The surface this binder covers is built mostly from strands. It combines a hydrophobic patch of leucine, phenylalanine, cysteine and alanine with an exposed strand edge and several lysines and arginines. It belongs to a phage protein from Bacillaceae, and the binder is a minibinder of 87 residues.

Target sequence: MKLGQKVKFSKSLSKNQGYGVNYQYMTEEQKRELEEYGYIKLERFLEREHKEKEGFVCGKRNIVTTAWLEEIENPYSEWDLVQTDDVFETVYVIACDMRGLYRVREDDLEVIE

Starting binder: QEELIEELIEIMSELAELYGKYNENYNFDFSNEDVDPEELTKDVIKILASALINEIKEEAEYASEEFSEDLDKLVEKFEELKEKLDQ

Predicted structure:
Amino acid sequence: MKLGQKVKFSKSLSKNQGYGVNYQYMTEEQKRELEEYGYIKLERFLEREHKEKEGFVCGKRNIVTTAWLEEIENPYSEWDLVQTDDVFETVYVIACDMRGLYRVREDDLEVIE
Amino acid sequence: QEELIEELIEIMSELAELYGKYNENYNFDFSNEDVDPEELTKDVIKILASALINEIKEEAEYASEEFSEDLDKLVEKFEELKEKLDQ
Repeated sequence: MKLGQKVKFSKSLSKNQGYGVNYQYMTEEQKRELEEYGYIKLERFLEREHKEKEGFVCGKRNIVTTAWLEEIENPYSEWDLVQTDDVFETVYVIACDMRGLYRVREDDLEVIE
Repeated sequence: QEELIEELIEIMSELAELYGKYNENYNFDFSNEDVDPEELTKDVIKILASALINEIKEEAEYASEEFSEDLDKLVEKFEELKEKLDQ
């Protein structure tokens, strides 16, 4: 796809609201999983379905869609959550308006001529 | 208009190099070979620049200090381009 190519889509990837390495924002299921295994899977981006949007291709880039949060004891005998094992996906970045870029998987894009 | 398109492409190329410098697994790739000036109007360029500025600012929030400083310089260049589009 070329710069400025007009496209449409109704599904995109948005940043997951529960992104922090902070225990207070974890769900009870996440806390239970972390206690049992010492790590949890983090979905950095989630699919979002929405009304069809039209936009212009800026390009494509790799983003981290999945990672793992692992408990590591720091030198002060406190526990920190560290992000590891990043999984990258290539997505198209689409400008629909002046607010920002939408991240769209190739299979979810349709070219408009 | 072609001068503004060339400036946009130059700044985007700098952004792509910067991402490659600080994280080789992050790439930003685009094609300018078939750029159509009728599709890349001033309004489209402004939309692209504005969206890229917001993307860069989001990335800078979690970047190392060195990476963030380089990203901020690119934001300045995109803002300057936007000002030219308003003239």

All structures here, and all verdicts on whether a mutation strengthens, weakens or maintains binding, are computed rather than measured.

In the starting model, binder Asn27 and Asp29 pair backbone to backbone with target Asn62 and Lys60. The binder's second helix lays Val44, Ile47, Leu48 and Ala51 across the patch around target Leu3, Phe56, Cys58 and Ala95, while its Glu55 and Glu59 form salt bridges with target arginines. Each step mutates the incumbent, the best design so far, and is compared with it.

## Step 1: Ala51 to Ile

Mutating binder Ala51 to Ile gives a design that ranks far lower. The alanine's methyl group sits against target Ala95, Gly100 and Leu101, whereas the variant cannot be placed reliably on the target. A branched side chain probably needs more room than this close approach allows. Alanine stays.

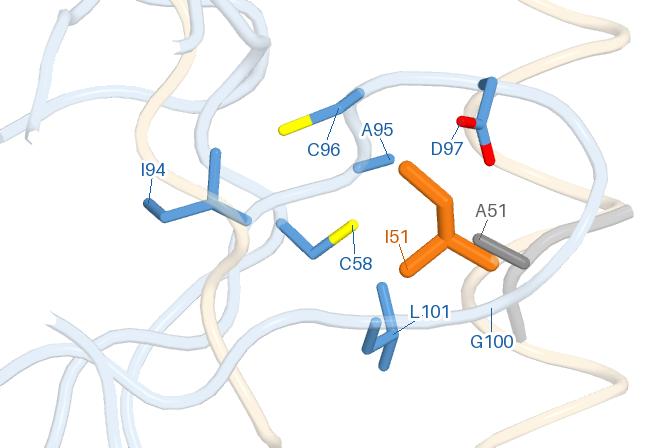
Ala51 to Ile overlaid on the earlier pose, with the old side chain gray, the new one orange, and target residues including Ala95, Gly100 and Leu101 blue. Dashes in these pictures mark polar contacts in a single prediction; the text counts only contacts that most of the models share.

## Step 2: Val44 to Ile

With binder Val44 changed to Ile, the ranking is about the same. Either side chain rests on target Phe56, and binder Phe30 and Val35 gain contacts with target Leu3 to no evident benefit. This helix position seems to tolerate an extra carbon, but the incumbent keeps valine.

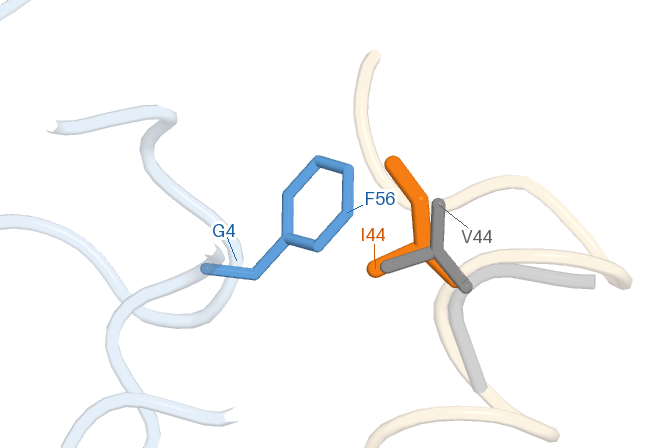
Val44 to Ile, beside target Gly4 and Phe56.

## Step 3: Tyr62 to Lys

Binder Tyr62 to Lys is predicted to bind far worse. The tyrosine, further along the second helix, has no consistent target contact in the incumbent, yet the variant has no dependable binding pose. The contacts do not explain the loss, and tyrosine remains.

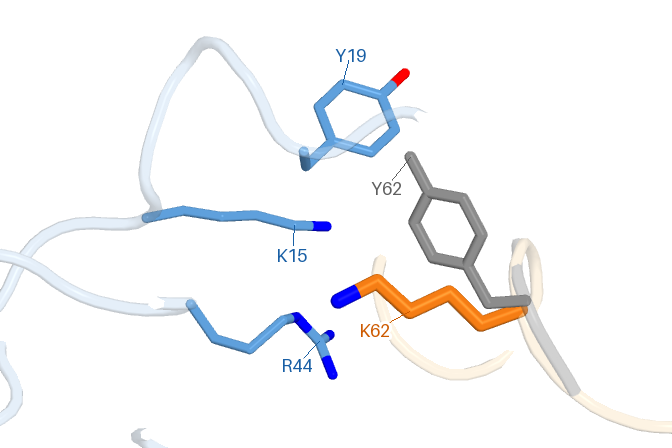
Tyr62 to Lys overlaid on the earlier pose, near target Lys15, Tyr19 and Arg44.

## Step 4: Glu39 to Leu

The design ranks higher when binder Glu39 becomes Leu. This loop residue gives up a salt bridge with target Lys2 and instead packs against Lys2, Gly4 and Gln5. Exposed salt bridges compete with water, so covering surface with leucine may be worth more. Although binder Ala51 and Asn54 lose packing with target Gly100 and Arg99, respectively, the variant becomes the incumbent.

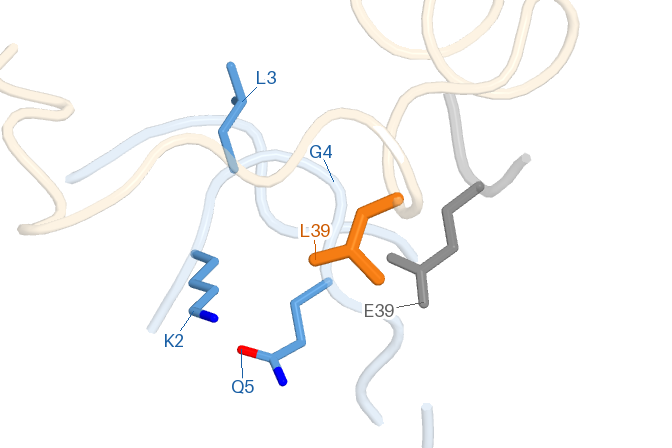
Glu39 to Leu, alongside target Lys2, Leu3, Gly4 and Gln5.

## Step 5: Leu48 to Gln

Changing binder Leu48 to Gln lowers the ranking sharply. Glutamine keeps leucine's contacts with target Leu3 and Cys58 and adds a hydrogen bond to the backbone of target Val57, while binder Ile47 loses target Phe56. The new bond probably cannot repay the cost of burying a polar amide in a hydrophobic patch. The mutation is dropped.

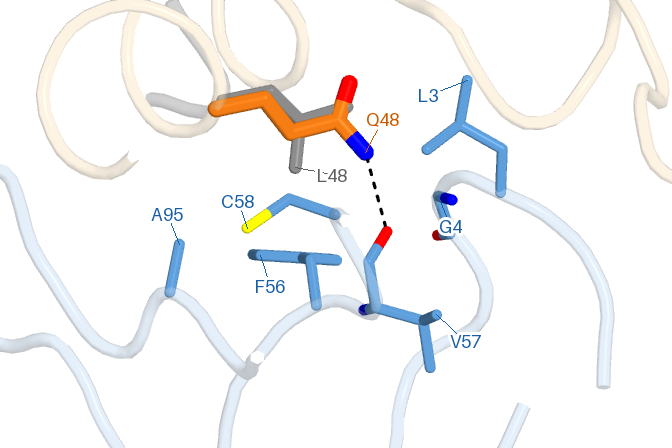
Leu48 to Gln, among target Leu3, Phe56, Val57 and Cys58.

## Step 6: Asn27 to Phe, Leu40 to Asp

Together, binder Asn27 to Phe and Leu40 to Asp rank far lower. In the incumbent, the strand residue Asn27 only grazes target Lys60, Arg61 and Asn62, and the loop residue Leu40 leans on target Leu3. No credible complex emerges for the variant. Added bulk on the strand or charge beside a leucine could be responsible, and neither mutation is kept.

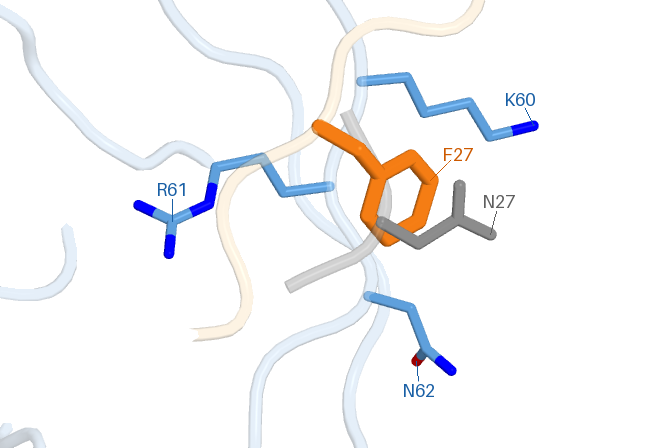
Asn27 to Phe, next to target Lys60, Arg61 and Asn62.

## Step 7: Leu40 to Ala

Binder Leu40 to Ala, made alone, is also predicted to bind far worse. Shortening the side chain that meets target Leu3 leaves the binder's placement uncertain. This suggests that the loop needs a sizeable hydrophobic anchor, which the aspartate of the previous step would also fail to supply. Leucine stays.

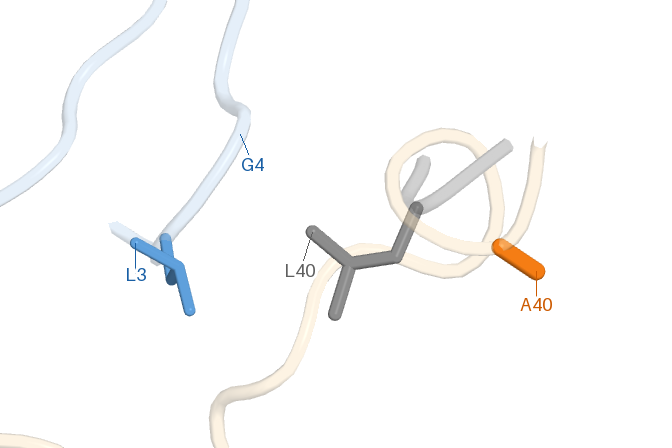
Leu40 to Ala, by target Leu3 and Gly4.

## Step 8: Ala51 to Leu

A much lower ranking follows the mutation of binder Ala51 to Leu. Leucine adds target Met98 and Gly100 to the contacts with Ala95 and Leu101, but binder Phe28, Ile47 and Leu48 lose target Arg61, Phe56 and Leu3, respectively. The larger residue appears to prop the surfaces apart, consistent with the isoleucine result. The incumbent stands.

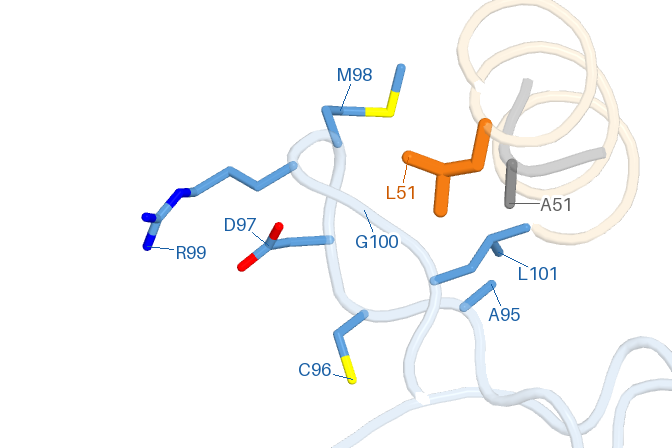
Ala51 to Leu, facing target Ala95, Met98, Gly100 and Leu101.

## Step 9: Leu52 to Met

Binder Leu52 to Met leaves predicted binding essentially unchanged. Both residues reach from the helix to target Cys58, and binder Ala51 regains target Gly100. Flexible and similar in size, methionine seems a fair substitute, but it is not carried forward.

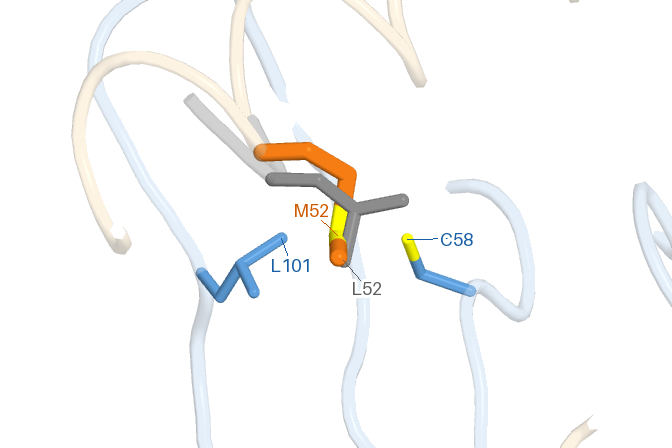
Leu52 to Met, with target Cys58 and Leu101.

## Step 10: Asp29 to Pro, Ala51 to Ile

The variant combining binder Asp29 to Pro with Ala51 to Ile ranks far lower. It has no trustworthy pose and is discarded. Asp29 normally shares a backbone hydrogen bond with target Lys60, and proline, lacking an amide hydrogen, suits strand pairing poorly. However, isoleucine opposite target Ala95 and Leu101 is damaging alone in step 1, so proline's share is unknown.

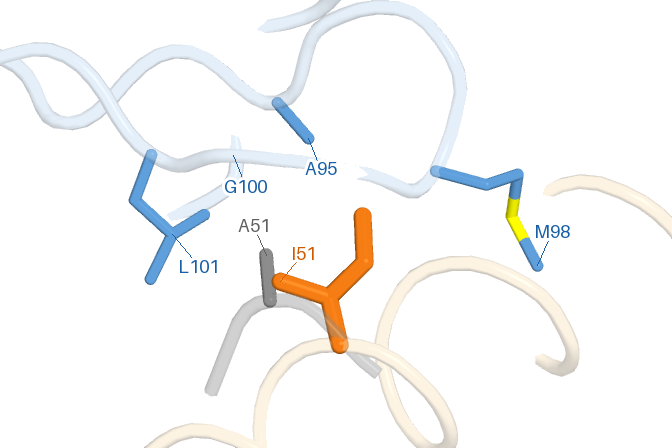
Ala51 to Ile, opposite target Ala95, Met98, Gly100 and Leu101.

## Step 11: Phe30 to Asn, Leu48 to Ile

Binder Phe30 to Asn with Leu48 to Ile is predicted to bind better. The loop phenylalanine only brushes target Leu3, Gly59 and Lys60, and asparagine makes no lasting contact. Isoleucine keeps leucine's partners, target Leu3 and Cys58.

Further away, binder Asn25 gains backbone pairing with target Val64, a hydrogen bond to Gln83 and packing against Arg44, while binder Glu55 loses its salt bridge with target Arg103. The binder may be settling into a position that extends its strand pairing. Neither mutation can be credited alone, and both enter the incumbent.

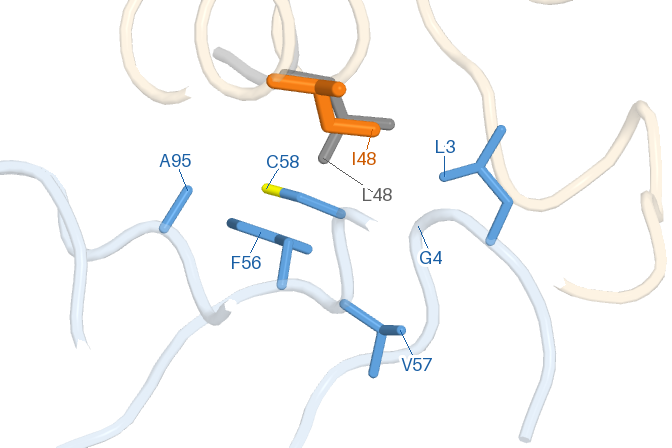
Leu48 to Ile, among target Leu3, Phe56, Cys58 and Ala95.

## Step 12: Ile48 to Tyr, Glu58 to Asp

Pairing binder Ile48 to Tyr with Glu58 to Asp sends the ranking far lower. In the incumbent, Ile48 fits against target Leu3 and Cys58, and Glu58, on the same helix, forms a salt bridge with target Arg103. The variant cannot be positioned with confidence. Tyrosine may be too large, aspartate too short, or both, and the pair is rejected.

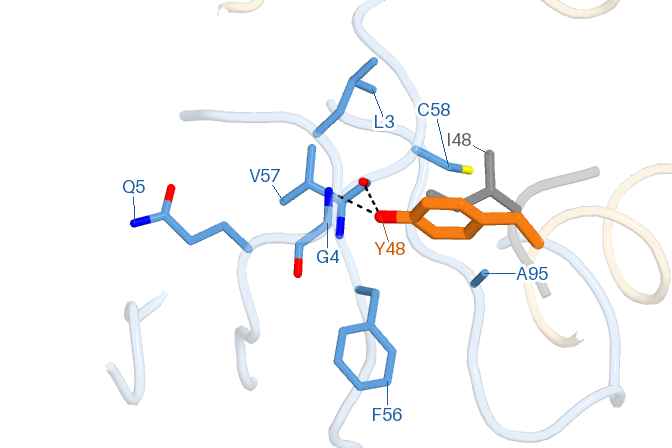
Ile48 to Tyr, with target Leu3, Phe56, Cys58 and Ala95.

## Step 13: Ile47 to Ala

Trimming binder Ile47 to Ala yields a design that ranks higher. Isoleucine presses on target Phe56, whereas alanine only skims Phe56 and Ala95, and binder Asn25 also loses target Arg44. These reduced contacts do not explain the gain, though a smaller residue might let the helix sit more comfortably. Ala47 joins the incumbent.

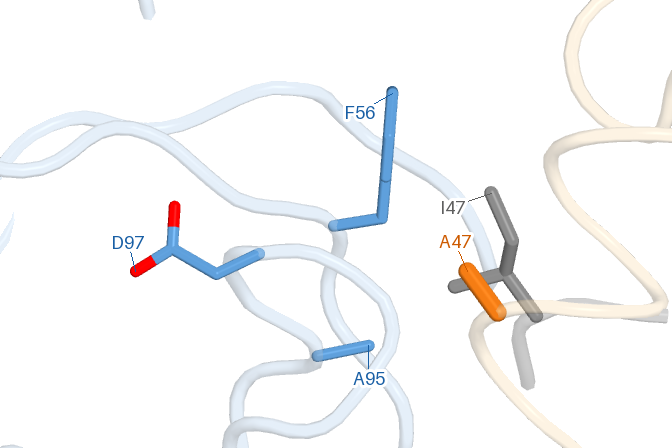
Ile47 to Ala, near target Phe56, Ala95 and Asp97.

## Step 14: Ile48 to Met

Predicted binding is much worse after binder Ile48 is mutated to Met. Methionine still touches target Leu3 and Cys58, but binder Tyr26 and Asp29 lose their packing with target Arg103 and Lys60, respectively. Hydrophobicity alone seems insufficient here, perhaps because side-chain shape affects how the binder's strand meets the target. Isoleucine stays.

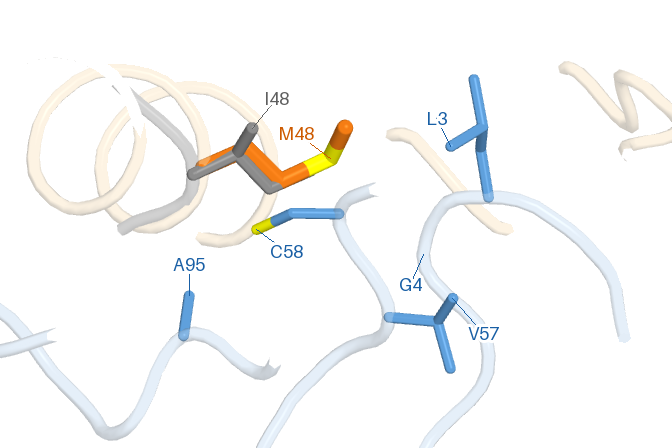
Ile48 to Met, beside target Leu3, Val57 and Cys58.

## Step 15: Phe28 to Met, Glu59 to Gln

Binder Phe28 to Met and Glu59 to Gln together rank about level with the incumbent. On the strand, methionine preserves the packing against target Arg61. On the helix, glutamine trades a salt bridge with target Lys15 for a faint touch on Arg103, and binder Glu58 loses its backbone hydrogen bond to that lysine. These links may be dispensable, unless the mutations offset each other. Neither is adopted.

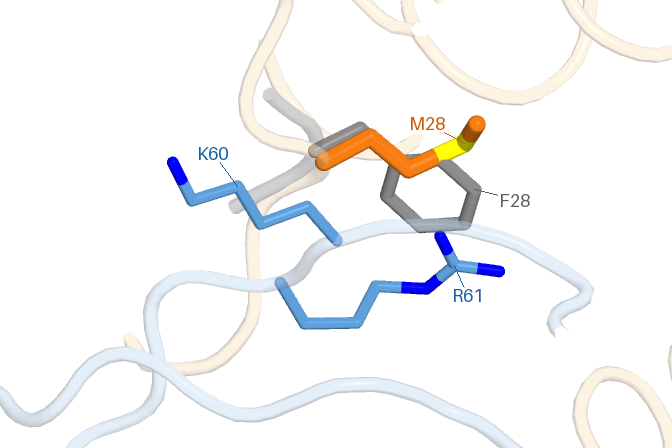
Phe28 to Met, next to target Lys60 and Arg61.

## Step 16: Leu52 to Phe, Glu61 to Arg

With binder Leu52 changed to Phe and Glu61 to Arg, the design ranks far lower. Leucine now scarcely reaches target Cys58 and Arg61, whereas phenylalanine packs against Cys58 and Leu101. Binder position 61 has no stable contact either way.

Binder Ile9 gains target Leu3, and binder Ala47 and Ile48 gain target Phe56, but binder Asn25 loses its hold on target Val64 and Gln83. The ring may shift the binder at the expense of strand pairing, although added positive charge near a basic surface could also contribute. Both mutations are dropped.

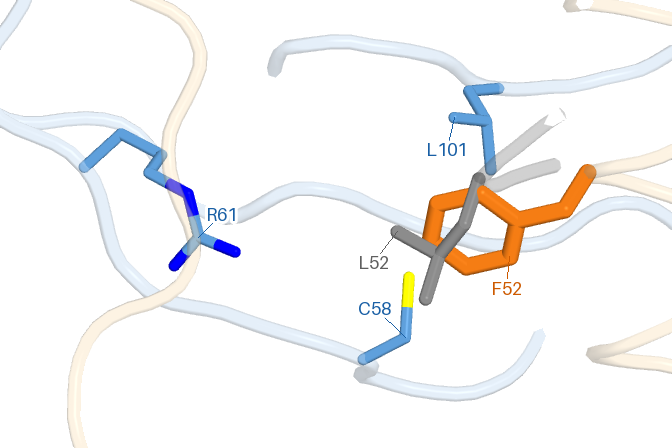
Leu52 to Phe, facing target Cys58, Arg61 and Leu101.

## Step 17: Tyr26 to Phe, Ile48 to Leu

Binder Tyr26 to Phe with Ile48 to Leu is predicted to bind far worse. The strand tyrosine lies against target Arg61, Ile63 and Arg103 and hydrogen bonds to Arg103, while phenylalanine retains only Ile63. Leucine adds target Phe56 to Leu3 and Cys58. Binder Asn25 regains target Arg44, and binder Glu58 loses its hydrogen bond to target Lys15. The missing hydroxyl is a plausible cause, but it cannot be separated from the return to leucine. The incumbent holds.

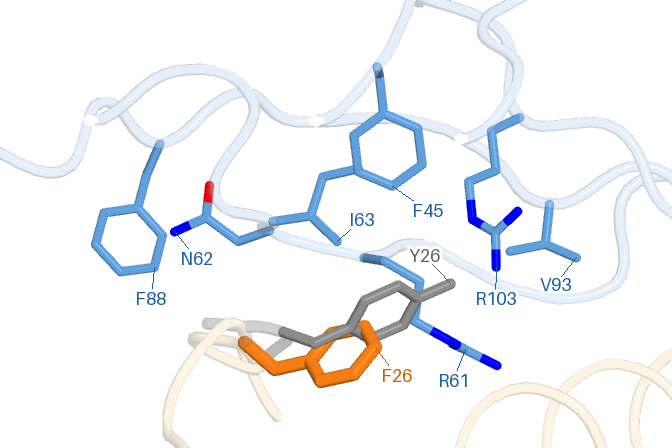
Tyr26 to Phe, among target Arg61, Ile63 and Arg103.

## What the target wants

The best design is the incumbent from step 13, carrying Phe30 to Asn, Glu39 to Leu, Ile47 to Ala and Leu48 to Ile. It ranks far higher than the start, and its interface is predicted with confidence.

Final binder: QEELIEELIEIMSELAELYGKYNENYNFDNSNEDVDPELLTKDVIKAIASALINEIKEEAEYASEEFSEDLDKLVEKFEELKEKLDQ

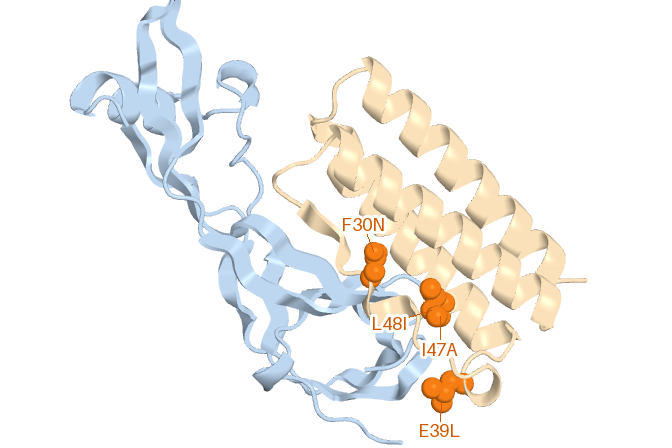
The final complex, with the target pale blue, the binder pale orange and the side chains that differ from the start as orange spheres.

The predictions favor a closely fitted hydrophobic face. In the binder's loop, that means leucine at 39 against target Lys2, Gly4 and Gln5, and leucine at 40 against target Leu3. On the helix, it means valine or isoleucine at 44 over target Phe56, alanine at 47 and 51, and leucine or methionine at 52. Isoleucine at 48, introduced together with Asn30, is the favored partner for target Leu3 and Cys58.

Around this face, the best model pairs the backbones of binder Asn25, Asn27 and Asp29 with target Val64, Asn62 and Lys60. Binder Tyr26 hydrogen bonds to target Arg103, and binder Glu55, Glu58 and Glu59 meet target Arg61, Arg103 and Lys15, though the last of these salt bridges may be optional. Binder Tyr62, which ends up against target Tyr25, is preferred to lysine.

The predictions argue against enlarging binder position 51, cutting 40 back to alanine, or placing glutamine or methionine at 48. Aromatic rings at 48 and 52 are also suspect, though tested only in pairs. Above all, they favor side chains whose size and shape let the helix and the strand lie against the target together.